Design review of a nanobody against a Bacillaceae acylphosphatase

Target acylphosphatase: MIAHIIATGKVQGVGFRFTVQQKAISFEITGWVKNLEDGSVEIEAEGTSEQLNIFIQSLKKELNPFVKIKDLHIEVKDVLKGYKKFRVLY

Starting nanobody: EVQLVESGGGLVQPGRSLTLSCAASGFSVNKYFVGWYRQAPGKQRELVAAIFLDLIKYADSVKGRFTISRDNAKNSIYLQMNSLRPEDTALYYCARSRTSDSLSGVDYWGQGTQVTVSS

Predicted complex (target, then binder):
Amino acid sequence: MIAHIIATGKVQGVGFRFTVQQKAISFEITGWVKNLEDGSVEIEAEGTSEQLNIFIQSLKKELNPFVKIKDLHIEVKDVLKGYKKFRVLY
Amino acid sequence: EVQLVESGGGLVQPGRSLTLSCAASGFSVNKYFVGWYRQAPGKQRELVAAIFLDLIKYADSVKGRFTISRDNAKNSIYLQMNSLRPEDTALYYCARSRTSDSLSGVDYWGQGTQVTVSS
């Protein structure tokens, strides 16, 4: 399953992409994370529905105090792209 | 064949409660966002609530009054509507969506159930 996520709020310049990568690795999620020009962060995560559920819940709770998520906009697809790692894109 | 069948609508007085039910078939409710949308007369369809696994989204106008839930064994979702107001009067649709909050992500609609809140 693929989850495509847009995180809004105070999410750039605060270590959020690194935090997302570390959480993804710990839950065996593959995919990528990058900053968008509008100040949001884009995430594409591949895993089982159960892994994606735990991963997304962890994004809401276990963050450093400088990260302020206003909202998560999520799209899901029951397909695989075959990502092998979780990368931070620039 | 994907089907979504709503029930539980009716006429109620302001301040009262209703529970809407949606029985889904042809897919597993835990693999998609499944939710409730409503359309009041002369208005556009709007999100009320959506659920995917443990992820829940509510429209601001219903937060604290409405609760969405899911029963995987019955392949069904529910909407508990408390403290109903006249502005909650609408045709309520069960829907399957790829997205948490976008109408454009909806790929299947139920036929709808009418909720009328009036003195």

The site comprised a target helix (S49 to K60), a strand (D71 to K77), and nearby M1 and D78. The binder's CDR2 lay against the helix and reached the strand through K57, which formed a salt bridge with target D71. CDR3 paired with the strand backbone to backbone, while CDR1 met target I74, V76 and D78. Numbering is sequential along each chain, not by an antibody scheme.

All structures and effects on binding here are a computational model's estimates, presumably reasonable but never measured. Each round edited the best design so far, called the current lead.

Round 1. F33L and D101N were made together. Binder F33, in CDR1, had rested on target I74 and V76, while D101, in CDR3, had hydrogen-bonded to target H73 near the like-charged D71. Introducing the pair was predicted to lower binding sharply, and it was dropped. The variant could not be placed reliably. Lost aromatic surface may have mattered, but neither edit could be singled out.

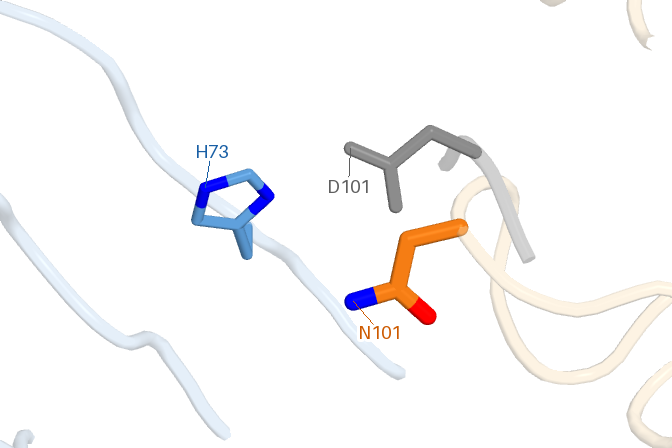
D101N overlaid on the earlier pose near target H73, with the old side chain gray, the new one orange and the target blue. Only one of the repeated predictions is pictured each time, with dashes for its possible hydrogen bonds; the text counts only contacts that most of the models share.

Round 2. F52Y and R98G changed CDR2 and CDR3. Binder F52 had touched target M1 and V76, and R98 had made a salt bridge to target E75 and a backbone bond to V76. The variant's modelled grip loosened greatly, so the current lead stayed. No dependable pose emerged. A hydroxyl on a nonpolar patch or a flexible glycine in the paired backbone could each have been responsible.

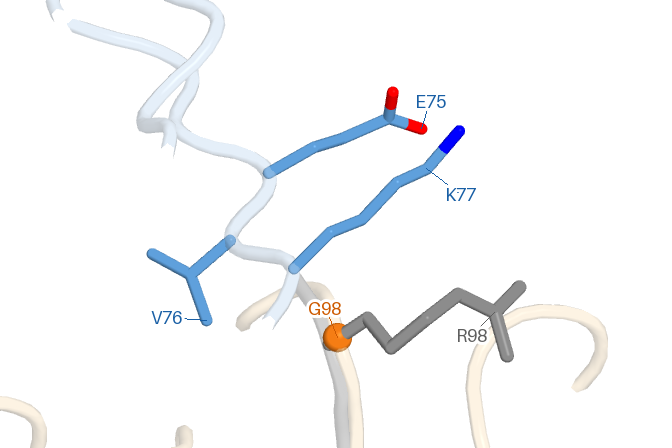
R98G with target E75, V76 and K77.

Round 3. T99I replaced a CDR3 threonine that had leaned on target E75. The computed outcome was a strongly destabilized complex, and the edit was discarded. The binder's position became uncertain, so new contacts could not be read. A larger, wholly nonpolar side chain was plausibly a poor neighbour for the target's carboxylate.

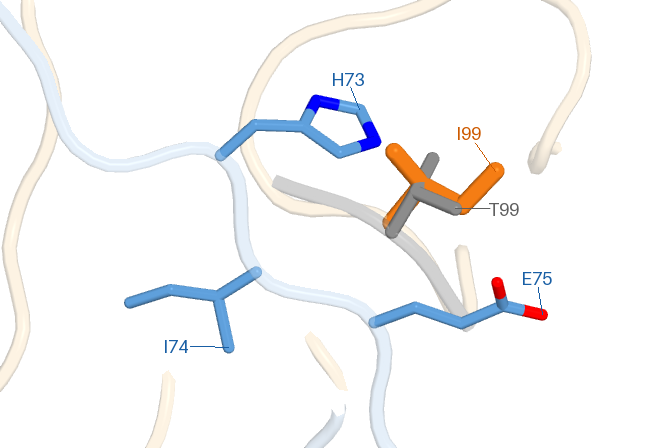
T99I with target H73, I74 and E75.

Round 4. D101S removed the binder carboxylate that had bonded to target H73 close to D71. With this edit, predicted affinity fell, and the current lead was kept. Serine only grazed H73. Binder L55 gained contact with target K60, but binder K57 lost its salt bridge and D54 its backbone bond to target Q57. Any relief of charge repulsion was apparently outweighed.

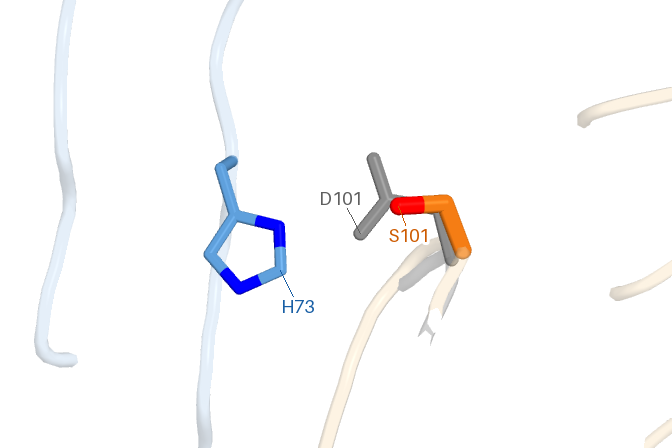
D101S with target H73.

Round 5. F33Y and L53I altered binder residues that had lain, respectively, on target I74 and V76 and on target S49 and N53. The binder bearing both was predicted to engage less tightly than the current lead and was set aside. I53 kept the helix contacts, whereas Y33 held only V76. Binder R98 gained packing on target E75, but the K57 salt bridge and binder S100's hydrogen bonds to target I74 disappeared. This suggested that the tyrosine disturbed the strand pairing, though it was never tested alone.

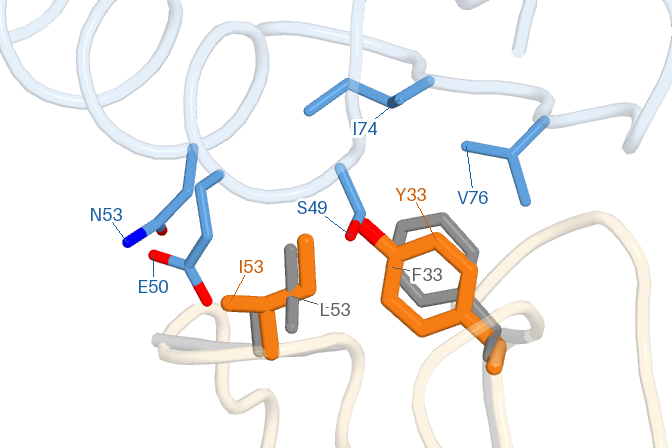
L53I and F33Y with target S49, E50, N53, I74 and V76.

Round 6. L55D put a charge where a CDR2 leucine had nestled against target I56 and Q57. Modelled recognition of the target was poorer than in the current lead, and leucine stayed. The aspartate formed a salt bridge with target K60, while binder D54 lost its backbone bond to Q57. The ion pair probably did not repay the loss of nonpolar packing.

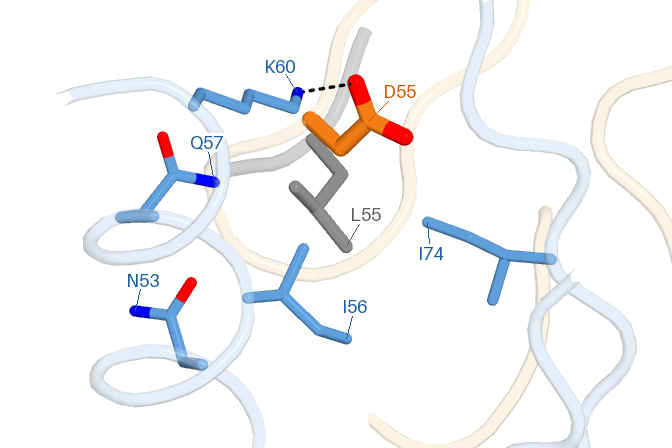
L55D with target N53, I56, Q57, K60 and I74.

Round 7. T99S trimmed a methyl group from the binder threonine lying against target E75. Introducing it was predicted to raise binding, and the variant became the current lead. Serine merely brushed target I74 and E75, so added contact did not explain the gain. Taken with T99I, the result suggested that a small polar residue let its neighbours pair more comfortably with the strand.

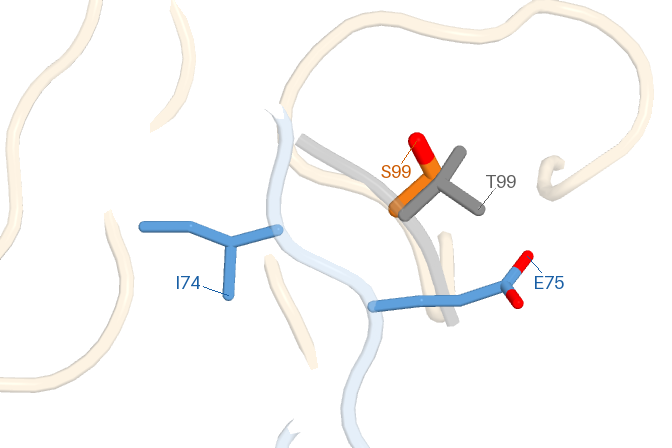
T99S with target I74 and E75.

Round 8. S28T in CDR1 and L103P in CDR3 changed residues with no lasting target contact. The variant's computed grip tightened, and both edits were carried forward. Neither new residue settled against the target, and binder D54 stopped packing against target N53, so the contacts offered no explanation. Proline may have stiffened CDR3, but its effect was not separated from the threonine's.

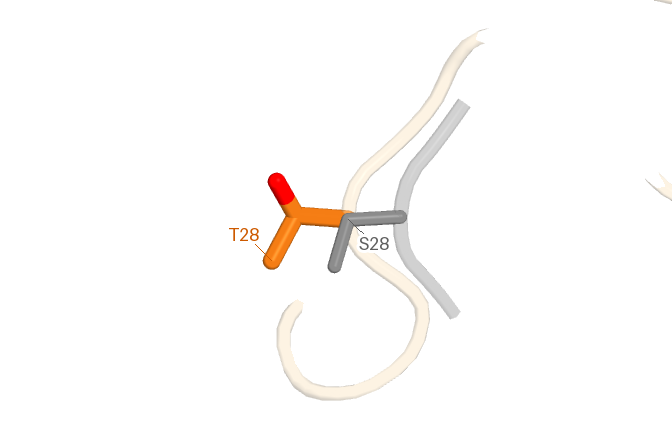
S28T, with no target residue near enough to draw.

Round 9. S100E was combined with D101S. Binder S100 had packed against target I74 and bonded to its backbone, while D101 had bonded to target H73. The predicted outcome was a much less stable complex, and neither edit was kept. E100 touched and hydrogen-bonded to H73 and still bonded to the I74 backbone, but the backbone-to-backbone pairing there was gone. S101 made no persistent contact. Binder K57 let go of target D71 and L72, and binder L55 shifted from target Q57 to K60. Together the edits seemed to unsettle the hold along the strand.

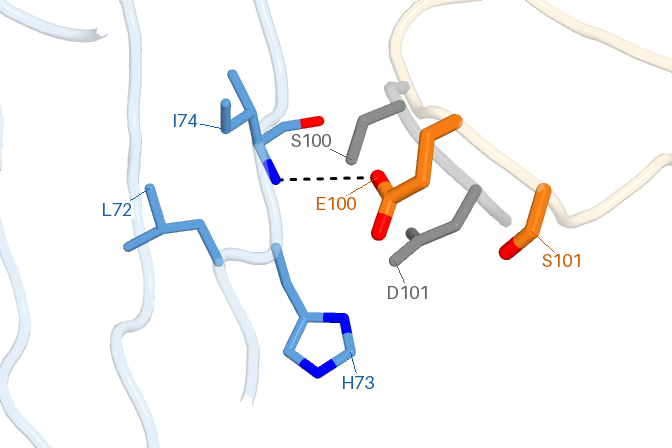
S100E and D101S with target L72, H73 and I74.

Round 10. I56L exchanged a binder CDR2 residue that had made no regular contact with the target. With this modification, expected affinity held about steady, and the current lead was retained. Leucine only skimmed target K60, consistent with a conservative swap at the edge of the interface.

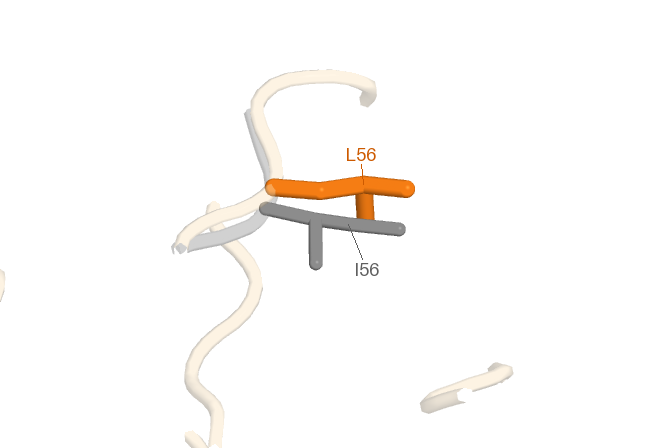
Binder I56L, with no target residue near enough to draw.

Round 11. D101S was tried alone on the current lead, where the aspartate still bonded to target H73 near D71. The binder bearing it was predicted to engage far less tightly and was rejected. This time serine kept a hydrogen bond to H73, so the contacts did not account for the loss. Aspartate's charge or its influence on loop shape may have mattered more than simply having a bond.

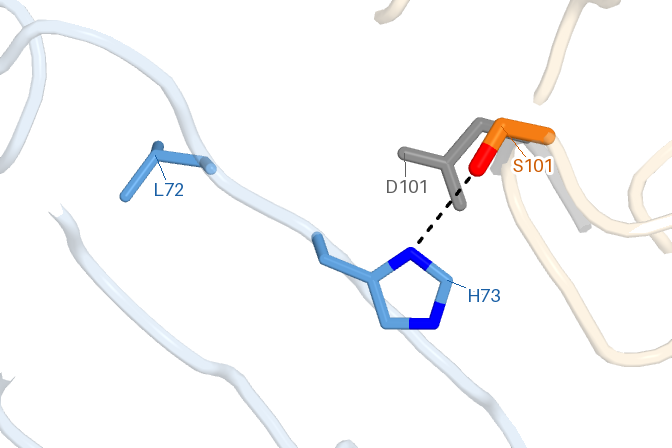
D101S with target L72 and H73.

Round 12. F52M replaced the binder ring that had covered target M1 and V76. Computed recognition was far poorer than in the current lead, and phenylalanine remained. No trustworthy arrangement of the complex was found. Since methionine is also nonpolar, the patch probably needed the ring's flat, rigid shape.

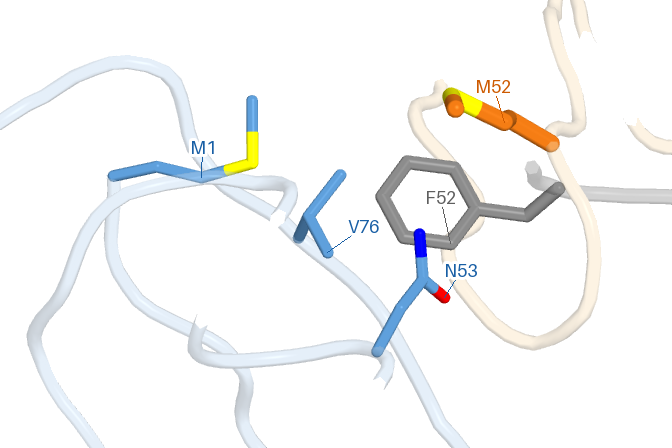
F52M with target M1, N53 and V76.

Round 13. F33V and L55M came together. Binder F33 had sat on target I74 and V76, and L55 on target I56 and Q57. Introducing both was predicted to lower binding severely, and they were abandoned. The variant had no well-defined placement. Valine may have been too short to reach the strand, or methionine may have fitted the helix poorly.

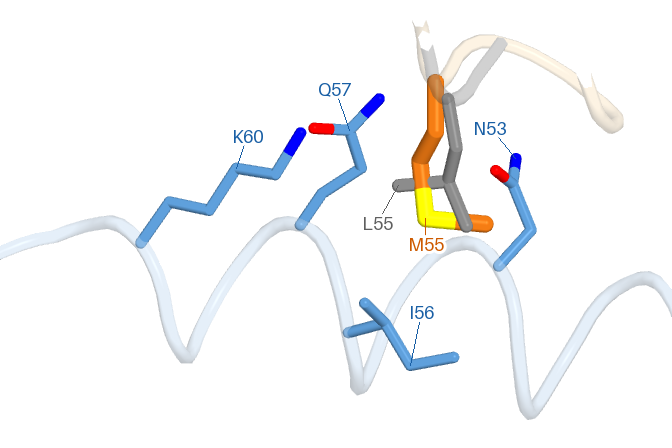
L55M overlaid on the earlier pose, with target N53, I56, Q57 and K60.

Round 14. D101F put an aromatic ring in place of the binder aspartate bonded to target H73. The variant's modelled grip loosened greatly, leaving the current lead in place. Its pose was too uncertain to interpret. As with serine, removing the negative charge near target D71 brought no net benefit, which pointed to a specific need for aspartate.

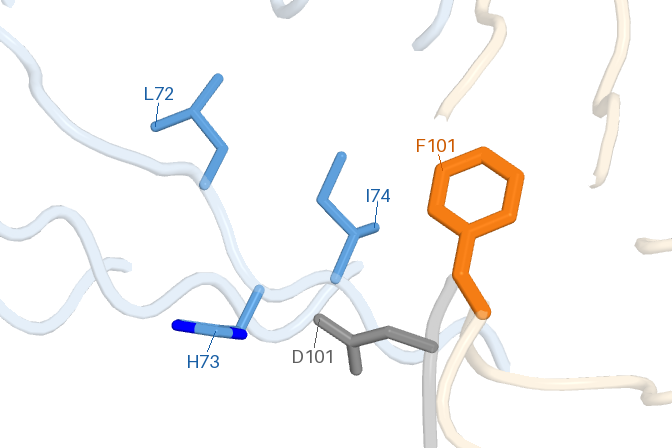
D101F overlaid on the earlier pose, with target L72, H73 and I74.

Round 15. D54V changed a CDR2 aspartate that had made a hydrogen bond to target N53 and a backbone bond to Q57. The computed outcome was a more stable complex, and the variant became the current lead. V54 bonded through its backbone to both residues. Binder L55 added a backbone bond to N53, and binder L53 reached target E50. Shedding the charge may have let the loop sit closer to the helix.

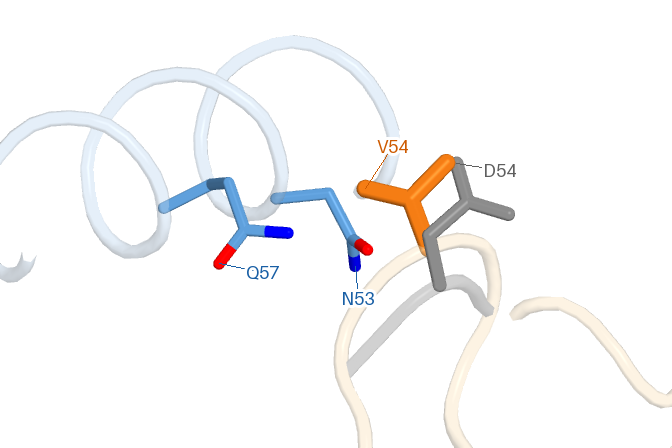
D54V with target N53 and Q57.

Round 16. K31S shortened a CDR1 lysine that had lain along target M1 and D78 and formed a salt bridge with D78. With this edit, predicted affinity fell steeply, and lysine was kept. Serine scarcely reached M1, and the backbone bonds from binder N30 to target S49 and from binder L55 to target N53 were lost. Lysine's length and charge likely anchored this end of the interface.

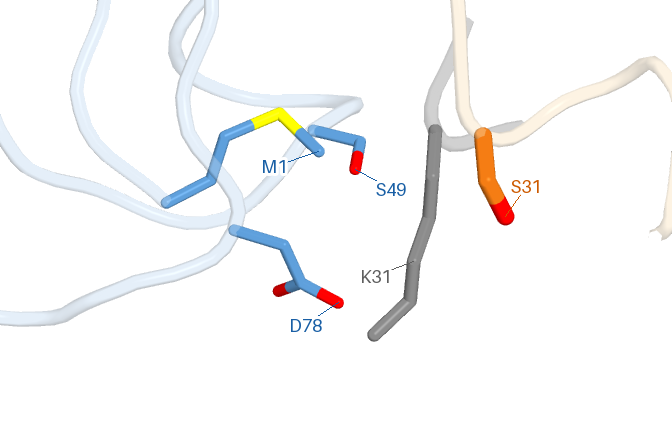
K31S with target M1, S49 and D78.

The best design came from round 15. It carried S28T, D54V, T99S and L103P, had a confidently modelled interface, and was predicted to bind far better than the starting nanobody.

Final nanobody: EVQLVESGGGLVQPGRSLTLSCAASGFTVNKYFVGWYRQAPGKQRELVAAIFLVLIKYADSVKGRFTISRDNAKNSIYLQMNSLRPEDTALYYCARSRSSDSPSGVDYWGQGTQVTVSS

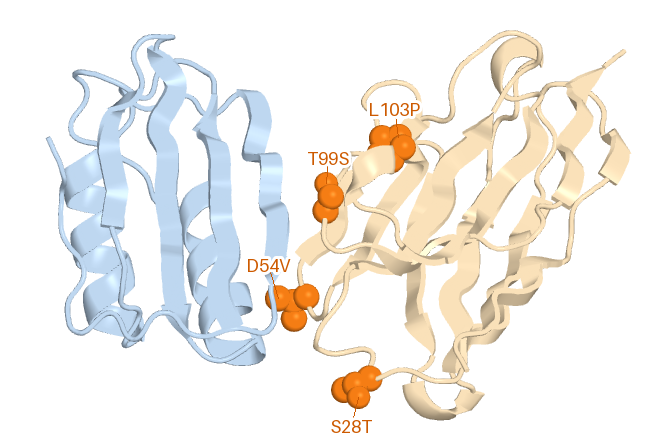
The final complex, with the target pale blue, the binder pale orange and side chains that differ from the start as orange spheres.

Along the target strand, the predictions favored a CDR3 whose R98 and S100 backbones paired with target V76 and I74, with a small serine between them. They favored aspartate at binder position 101, facing target H73, despite the nearby like charge. Lysines at binder positions 31 and 57 held target D78 and D71 at either end. Phenylalanines at binder positions 33 and 52 covered the nonpolar patch of target M1, I74 and V76, although position 33 was only varied alongside other edits.

Against the helix, the predictions favored an uncharged run of binder L53, V54 and L55, with the leucines supplying packing and the backbone bonding to target N53 and Q57. Away from the contacts, binder T28 and P103 were favored as a pair. The predictions argued against nonpolar bulk at binder position 99, a negative charge at 55, a flexible substitute for the F52 ring, a short neutral residue at 31, and replacing D101 merely because it sat near another acid.